Target, late embryogenesis abundant protein LEA-2 subgroup domain-containing protein: MTSTLRTTVFRVSLLAATALLAACGPEKKSVYPPAVTLQQVAAKPGGTWHVTLRLRNNSYGGMSFDRFQGTLRVGNLGGVLLDAKIDQDIPSFAADVTVIDILPTAEMSKALAELAAKGSSGSLPYAIDGSISATPEKEDKSRTFDVHGKNWLSPVPGIPDTYRSP

Starting design, an 89-residue minibinder: DFEFARRLARRIGAKLEYKHRRGATPDELYAVLGKTARRFPRLQEVNGVPGVREQLTVFLTALYAFAARISGPEEAERRLQAFRDAALQ

Structure prediction before any mutation:
Amino acid sequence: MTSTLRTTVFRVSLLAATALLAACGPEKKSVYPPAVTLQQVAAKPGGTWHVTLRLRNNSYGGMSFDRFQGTLRVGNLGGVLLDAKIDQDIPSFAADVTVIDILPTAEMSKALAELAAKGSSGSLPYAIDGSISATPEKEDKSRTFDVHGKNWLSPVPGIPDTYRSP
Amino acid sequence: DFEFARRLARRIGAKLEYKHRRGATPDELYAVLGKTARRFPRLQEVNGVPGVREQLTVFLTALYAFAARISGPEEAERRLQAFRDAALQ
Repeated sequence: MTSTLRTTVFRVSLLAATALLAACGPEKKSVYPPAVTLQQVAAKPGGTWHVTLRLRNNSYGGMSFDRFQGTLRVGNLGGVLLDAKIDQDIPSFAADVTVIDILPTAEMSKALAELAAKGSSGSLPYAIDGSISATPEKEDKSRTFDVHGKNWLSPVPGIPDTYRSP
Repeated sequence: DFEFARRLARRIGAKLEYKHRRGATPDELYAVLGKTARRFPRLQEVNGVPGVREQLTVFLTALYAFAARISGPEEAERRLQAFRDAALQ
């Protein structure tokens, strides 16, 4: 008898809590500029770089990311174009990655080789500047956001020709 | 908790519903779903969310009703199980 009454009260309390949440209605989701940062560079034998971009959705709703266009500098060198077709859905406050190939300048390649020679204690600053297009959930049109990312690259111990940002 | 899997399922579900209303075939819709399923382990790693097997199962289960609607329950079960198996290899 006591167990049945406690179970019934518990289920009624759960139903009431669920109804209260539903009665609040949907809140408007705030949209904030995404973050674009450089996660990794892998220098390939043909002289190209495999560039891994990290995309973070800083919004309270999901976003469908379409394209990033901008430039990459390492050690203040370059200004090499980045053009990434993303086509990825990223939920609120989550991240994903996308990979593109670029051809660095000779100066950028030299800077990366000098970084490799320094080993794990070395670092090479980078800067990304550009714009990313994305469509927030509940919207029919894409938006364009100006984005800026900077940090540094360091060699990955045990993996040659690969450099990561913290 | 499985909030990451549910958030992603809501996002993908909305995309699938939109494409379905616009006349996408079941094969086209399953291609979208399969693409996301293949990325799922990477998404878990990138976001530091543990339990990829359980999270993927919740994600696919949340989309089962849609899949069954477009191709019937037998085909939906077959397709989603295949996506799960492929993603976890």

The site is formed by strands and adjoining loops of the target. It centres on the stretch from I86 to V97, where the acidic D87, D89 and D96 lie among the nonpolar P91, A94, A95 and V97. Target residues G62 to S64 and T135 to D140 complete the surface. The binder meets the site with helices 1 and 2, and each mutation is made in the running best and compared with it. All structures and outcomes reflect a computational prediction of the interface and are not laboratory measurements.

The first design, K35G, removes a helix 2 lysine that forms a salt bridge with target D87 and a hydrogen bond to its backbone. As modelled, K35G probably makes no difference to binding. Glycine has no lasting contact with the target, while binder T61 gains one with target S13. The link to D87 appears dispensable, or is offset by the new contact. The starting design remains the running best.

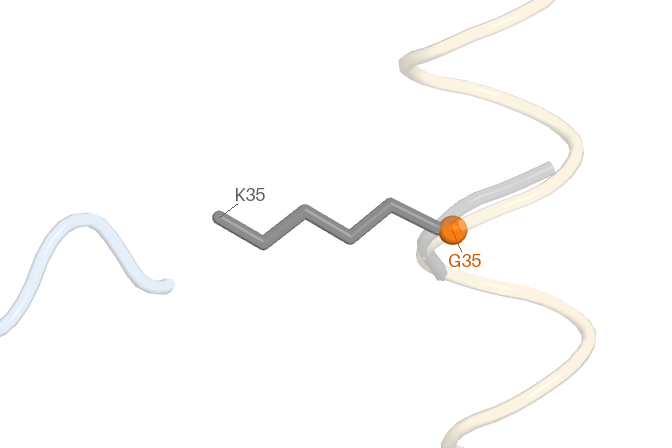
K35G, with the old binder laid onto the new pose, the old side chain gray and the new residue orange; target residues, blue in close-ups, are too distant to be drawn here. Throughout, dashed lines are the polar contacts of just the one model drawn; the text goes by what most predictions agree on, which may be fewer bonds.

R39K alters a helix 2 arginine that rests against target Q88 and pairs with target D96. Under this variant, interaction with the target is predicted to be essentially unaffected. Lysine keeps the salt bridge but leaves Q88, and the binder also loses the F4 contact with target P91 and the K35 salt bridge to target D87. Arginine seems to offer no special advantage over lysine here. The mutation is not carried forward.

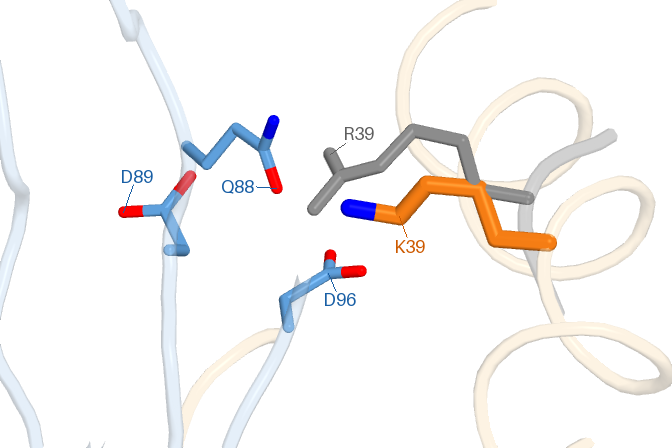
R39K with target Q88, D89 and D96.

K15Q replaces the helix 1 lysine that forms a salt bridge with target D89. The variant is expected to show much weaker binding than the running best. The prediction no longer settles on a reliable complex. Glutamine can donate hydrogen bonds but has no charge, which suggests that the ion pair with D89 helps to locate the binder. K15 stays.

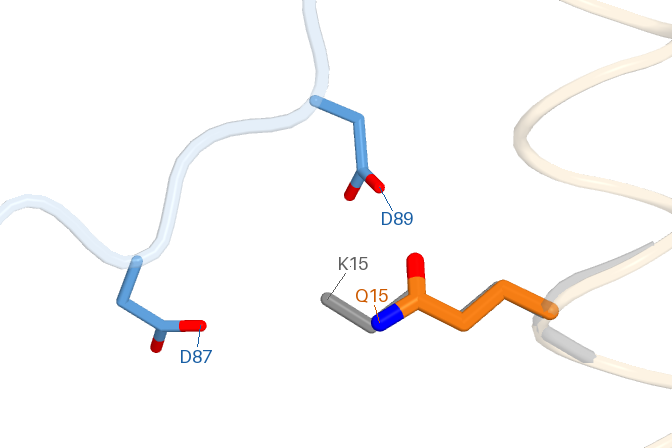
K15Q laid onto the earlier pose, with target D87 and D89.

K15Y exchanges the same partner of target D89 for an aromatic residue. According to the prediction, the mutant should bind far less avidly than the running best. Its placement on the target is again uncertain, so a larger surface and a hydroxyl apparently cannot stand in for the positive charge. The lysine is retained.

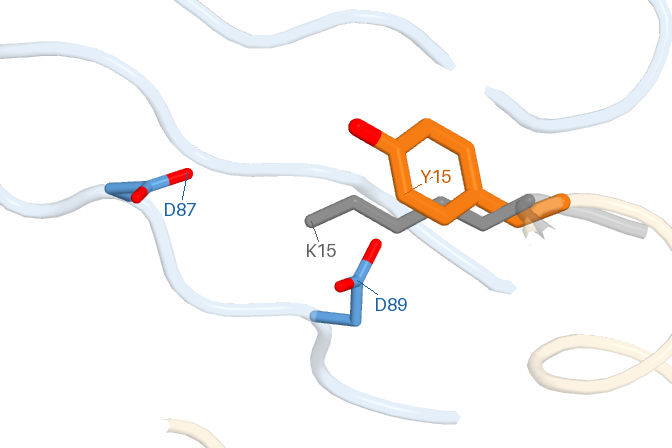
K15Y superimposed on the earlier pose, beside target D87 and D89.

F4E changes a helix 1 phenylalanine that lies against target P91. In the model, F4E probably impairs binding severely, and it is set aside. No dependable bound arrangement emerges. Aromatic rings pack well on proline, whereas glutamate would give up that nonpolar contact and bring negative charge towards an acidic site. Either effect could contribute.

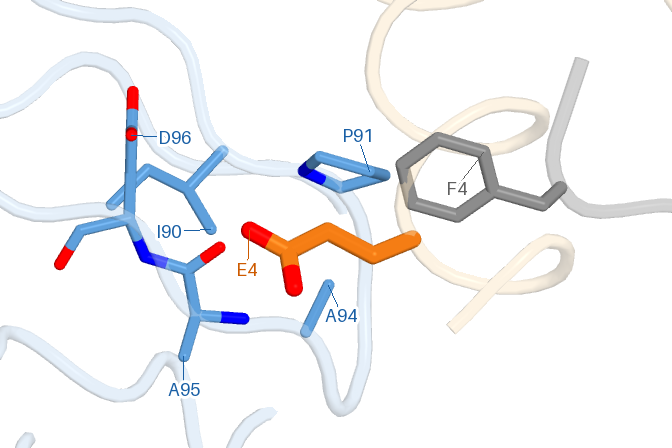
F4E laid onto the earlier pose, with target I90, P91, A94, A95 and D96.

R11V shortens a helix 1 arginine that touches target G62 and D89 and forms a salt bridge with the latter. Under this variant, interaction with the target is predicted to be favoured. Valine still touches both residues without the salt bridge. Elsewhere, binder T61 meets target S13, and binder V46 loses contact with target D96. A compact nonpolar side chain may fit the space beside G62 better than a long charged one. R11V enters the running best.

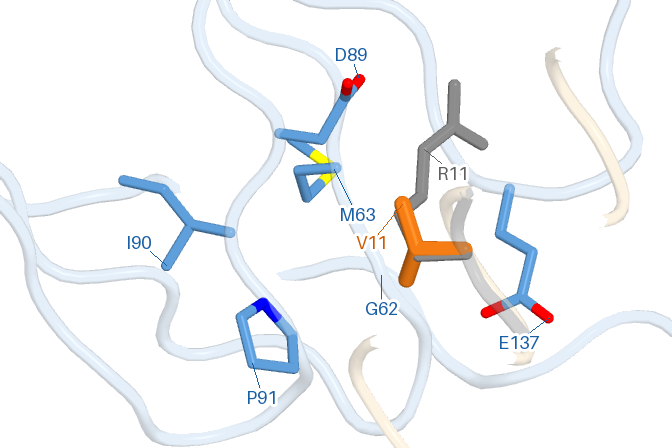
R11V, with the old binder laid onto the new pose, among target G62, M63, D89, P91 and E137.

R39S revisits the helix 2 arginine, which now contacts target Q88, hydrogen bonds to the backbone of target D89 and pairs with target D96. The variant is expected to show stronger binding than the running best. Serine makes no persistent target contact, binder V46 regains target D96, and binder T61 loses a contact with target L14. These changes do not clearly explain the gain, although removing a long side chain, which lysine did not do, may let helix 2 settle better. R39S is carried forward with R11V.

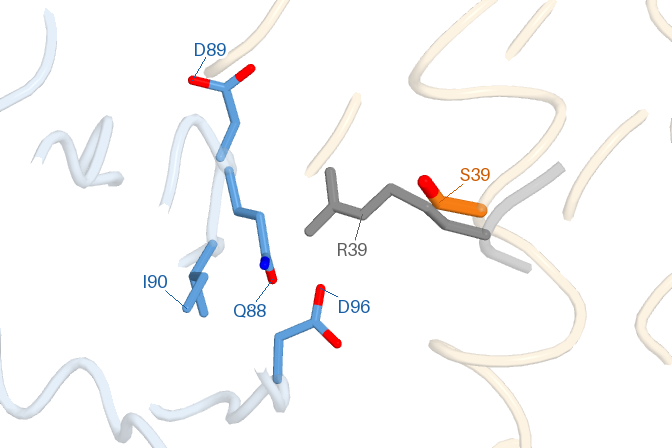
R39S with target Q88, D89, I90 and D96.

L43F enlarges a helix 2 leucine that sits against target D96. The mutant is predicted to bind less avidly than the running best. Phenylalanine touches the same aspartate and finds no further partner, so the contacts leave the loss unexplained. The rigid ring may simply fit less well. L43 is kept.

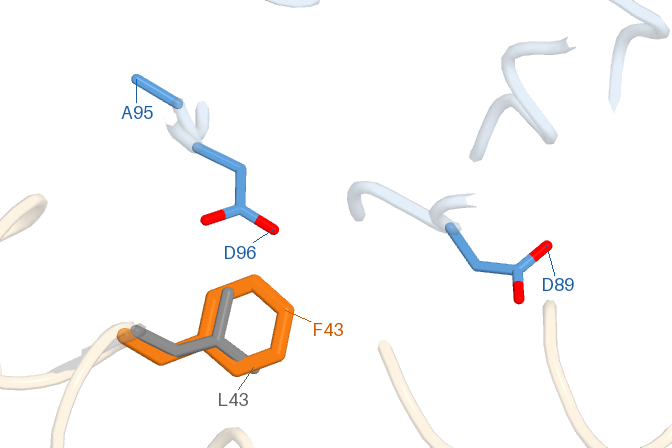
L43F, with the old binder laid onto the new pose, near target D89, A95 and D96.

V11R restores arginine in place of the valine, which at this stage touches target G62, D89 and P91. As modelled, V11R probably impairs binding. Arginine recovers the D89 salt bridge and lies against target G62 and M63, but does not touch P91. Binder T61 meets target L14, and binder R84 comes close to the like-charged target R6. The result agrees with the earlier comparison, suggesting that fit matters more than charge at position 11. Valine stays.

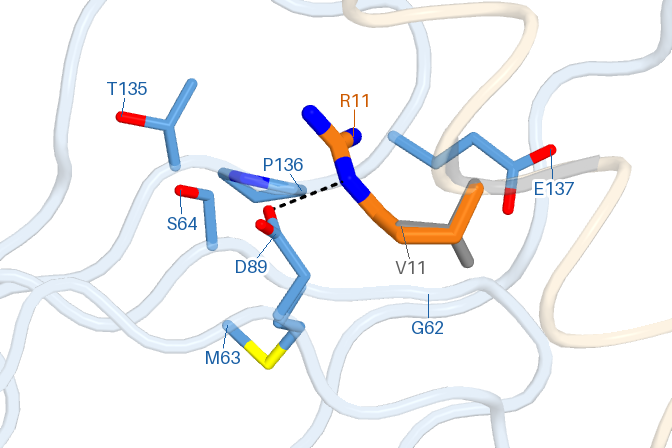
V11R, with the old binder laid onto the new pose, among target G62, M63, S64, D89 and E137.

K15Q is next made in the R11V/R39S background, where the lysine still pairs with target D89. Under this variant, interaction with the target is predicted to be strongly disfavoured. As before, the binder cannot be placed with confidence. The need for a positive charge at this position seems to hold in both backgrounds, and the running best is unchanged.

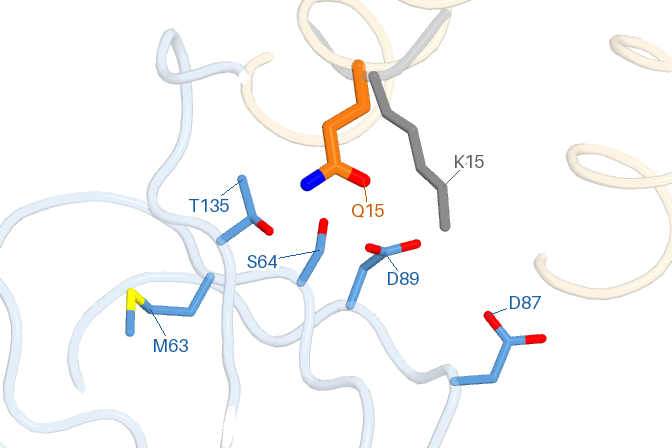
K15Q laid onto the earlier pose, with target M63, S64, D87, D89 and T135.

Y18I replaces a tyrosine further along helix 1 that leans on target D140. The variant is expected to show stronger binding than the running best. Isoleucine only grazes target E139 and D140, so no new contact accounts for the improvement. One possibility is that the bulky ring is awkward beside this acidic loop. The running best becomes R11V/Y18I/R39S.

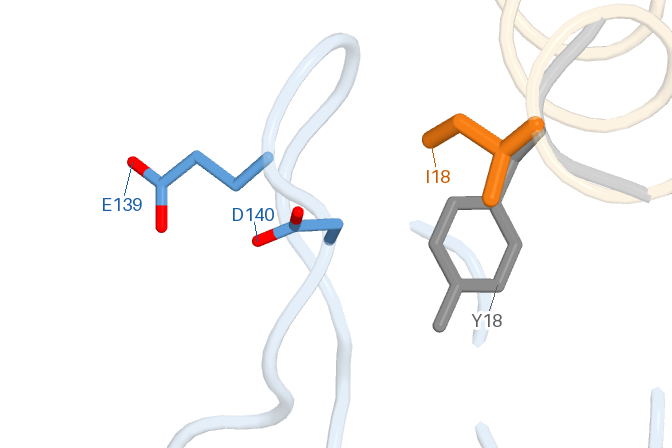
Y18I, with the old binder laid onto the new pose, beside target E139 and D140.

N47M changes a helix 2 asparagine that touches target A94 and A95 and hydrogen bonds to the A95 backbone. According to the prediction, the mutant should bind far less avidly than the running best. No well-defined complex is obtained. Methionine is nonpolar like the alanines but lacks the amide, so loss of the backbone hydrogen bond is a plausible cause. N47 is retained.

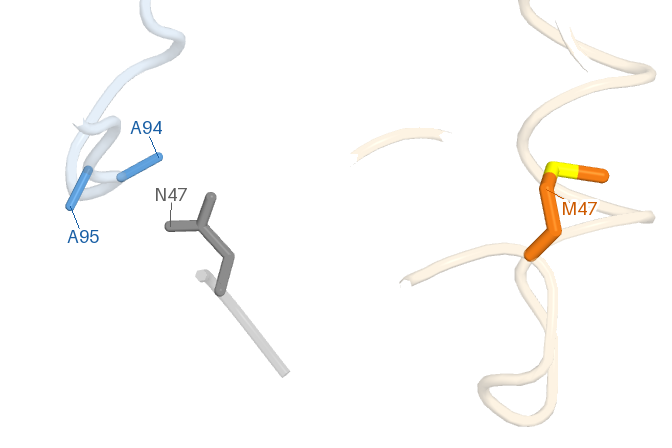
N47M laid onto the earlier pose, with target A94 and A95.

N47E puts a carboxylate in place of the same amide next to target A94 and A95. In the model, N47E probably impairs binding to a large degree, and it is not kept. The binding geometry is again unresolved. Glutamate is longer than asparagine and, like methionine, cannot normally donate a side-chain hydrogen bond. Together, the two variants suggest that a short donor suits this strand.

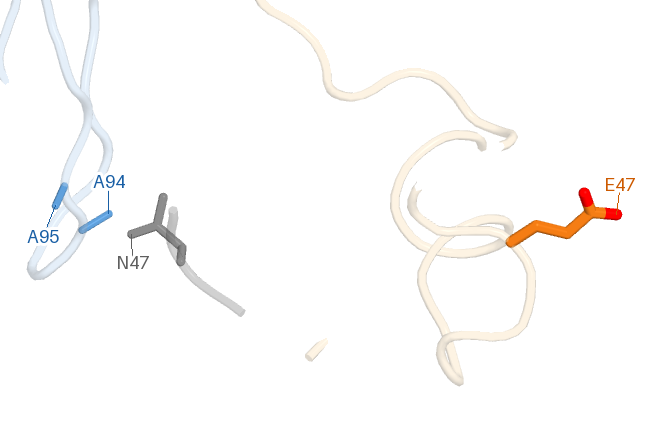
N47E superimposed on the earlier pose, beside target A94 and A95.

R42K alters a helix 2 arginine that pairs with target D96 and lies against target V97. Under this variant, interaction with the target is predicted to be strongly disfavoured. Lysine preserves the salt bridge but loses V97, while binder F4 gains a contact with target A94. Charge alone appears insufficient, and the reach and flat guanidinium group of arginine may be needed to engage D96 and V97 together. R42 stays.

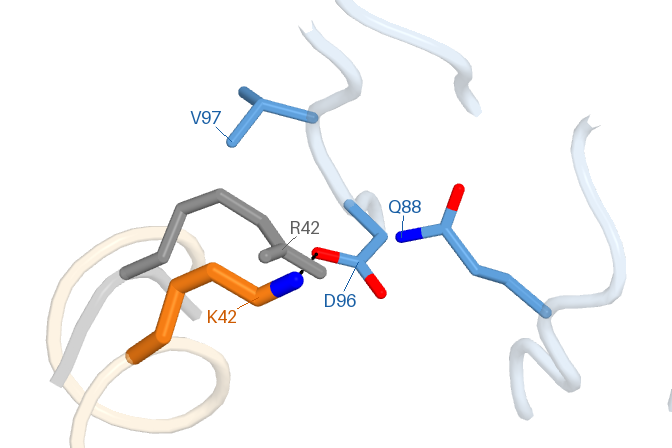
R42K with target Q88, D96 and V97.

V11N substitutes a polar residue of similar size for the valine, now in contact with target G62, M63 and E137. The variant is expected to show weaker binding than the running best. Asparagine retains only G62, and binder K15 loses a salt bridge to target D87. Binder R22 pairs with target D140, binder T57 touches target F10, and binder R53 approaches the like-charged target R6. With both arginine and asparagine ranking below it, valine probably benefits from being nonpolar as well as small. It is retained.

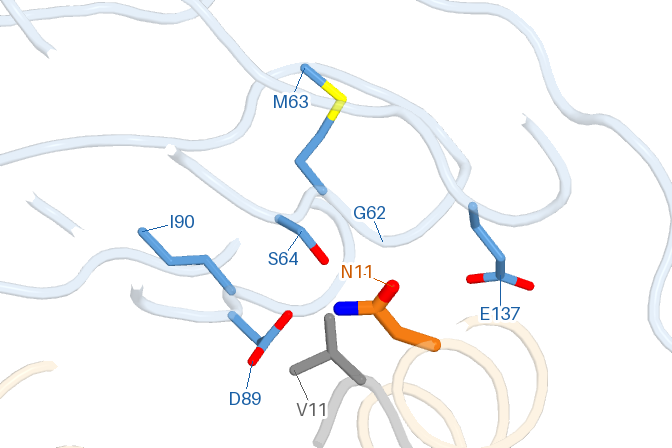
V11N with target G62, M63, S64, D89, I90 and E137.

R7W replaces a helix 1 arginine that hydrogen bonds to the side chain and backbone of target S92. The mutant is predicted to bind far less avidly than the running best. The model finds no convincing placement for it. Tryptophan may be too bulky and rigid to lie along this loop and reproduce the polar contacts, and R7 remains in place.

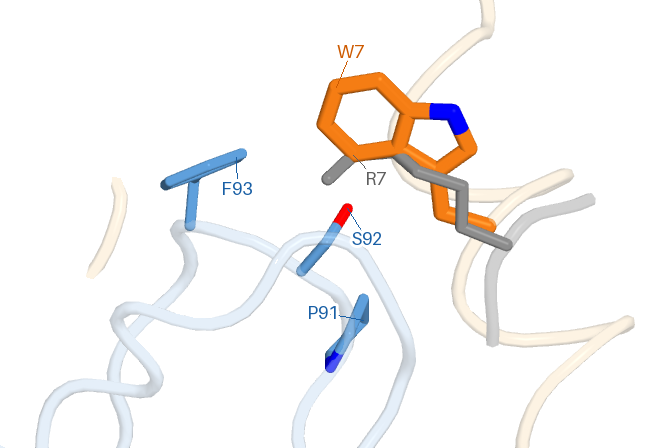
R7W laid onto the earlier pose, with target P91, S92 and F93.

I18R changes the helix 1 isoleucine that makes only marginal contact with target E139 and D140. As modelled, I18R probably improves binding. Arginine lies against target T135 and D140 and hydrogen bonds to the E139 backbone. Binder R21 gains a salt bridge with D140, while binder R7 trades its bond to the target S92 backbone for contact with target P91. A long, flexible cation likely suits the acidic loop better than either tyrosine or isoleucine. The mutation is kept.

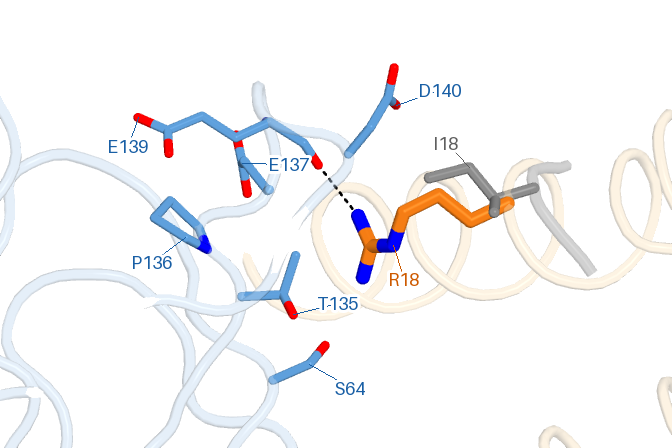
I18R with target S64, T135, P136, E137, E139 and D140.

The best design overall is R11V/Y18R/R39S relative to the start: DFEFARRLARVIGAKLERKHRRGATPDELYAVLGKTARSFPRLQEVNGVPGVREQLTVFLTALYAFAARISGPEEAERRLQAFRDAALQ

Its predicted binding is far better than that of the starting design, and its interface is modelled with confidence.

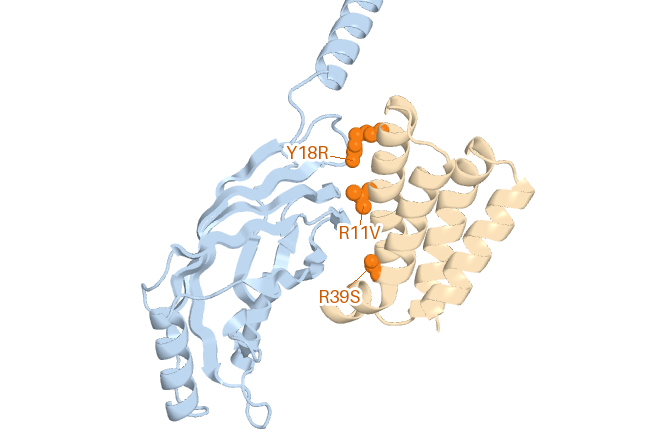
The whole final complex, with the target pale blue, the binder pale orange and the side chains that differ from the start as orange spheres.

The predictions favour a binder that presents positive side chains to the target's acidic residues, with close-fitting nonpolar ones between them. On helix 1, position 15 calls for lysine, which pairs with target D87 and D89, and position 18 does best with arginine against the target loop at E139 and D140. Binder R10, R21 and R22 add polar contacts with target E137 or D140, although their contributions are untested. Position 11 favours a compact hydrophobic residue beside target G62 and M63, while binder F4, R7 and L8 cover target P91.

On helix 2, the predictions favour arginine at 42 to span target D96 and V97, leucine at 43, and asparagine at 47 to bond with the target A95 backbone. A small serine is preferred at 39, and the salt bridge from 35 appears optional, so not every possible ion pair is useful. The changes to avoid are loss of charge at 15, an acid at 4 or 47, methionine at 47, a bulky aromatic at 7 or 43, arginine or asparagine at 11, and even the conservative exchange of arginine for lysine at 42.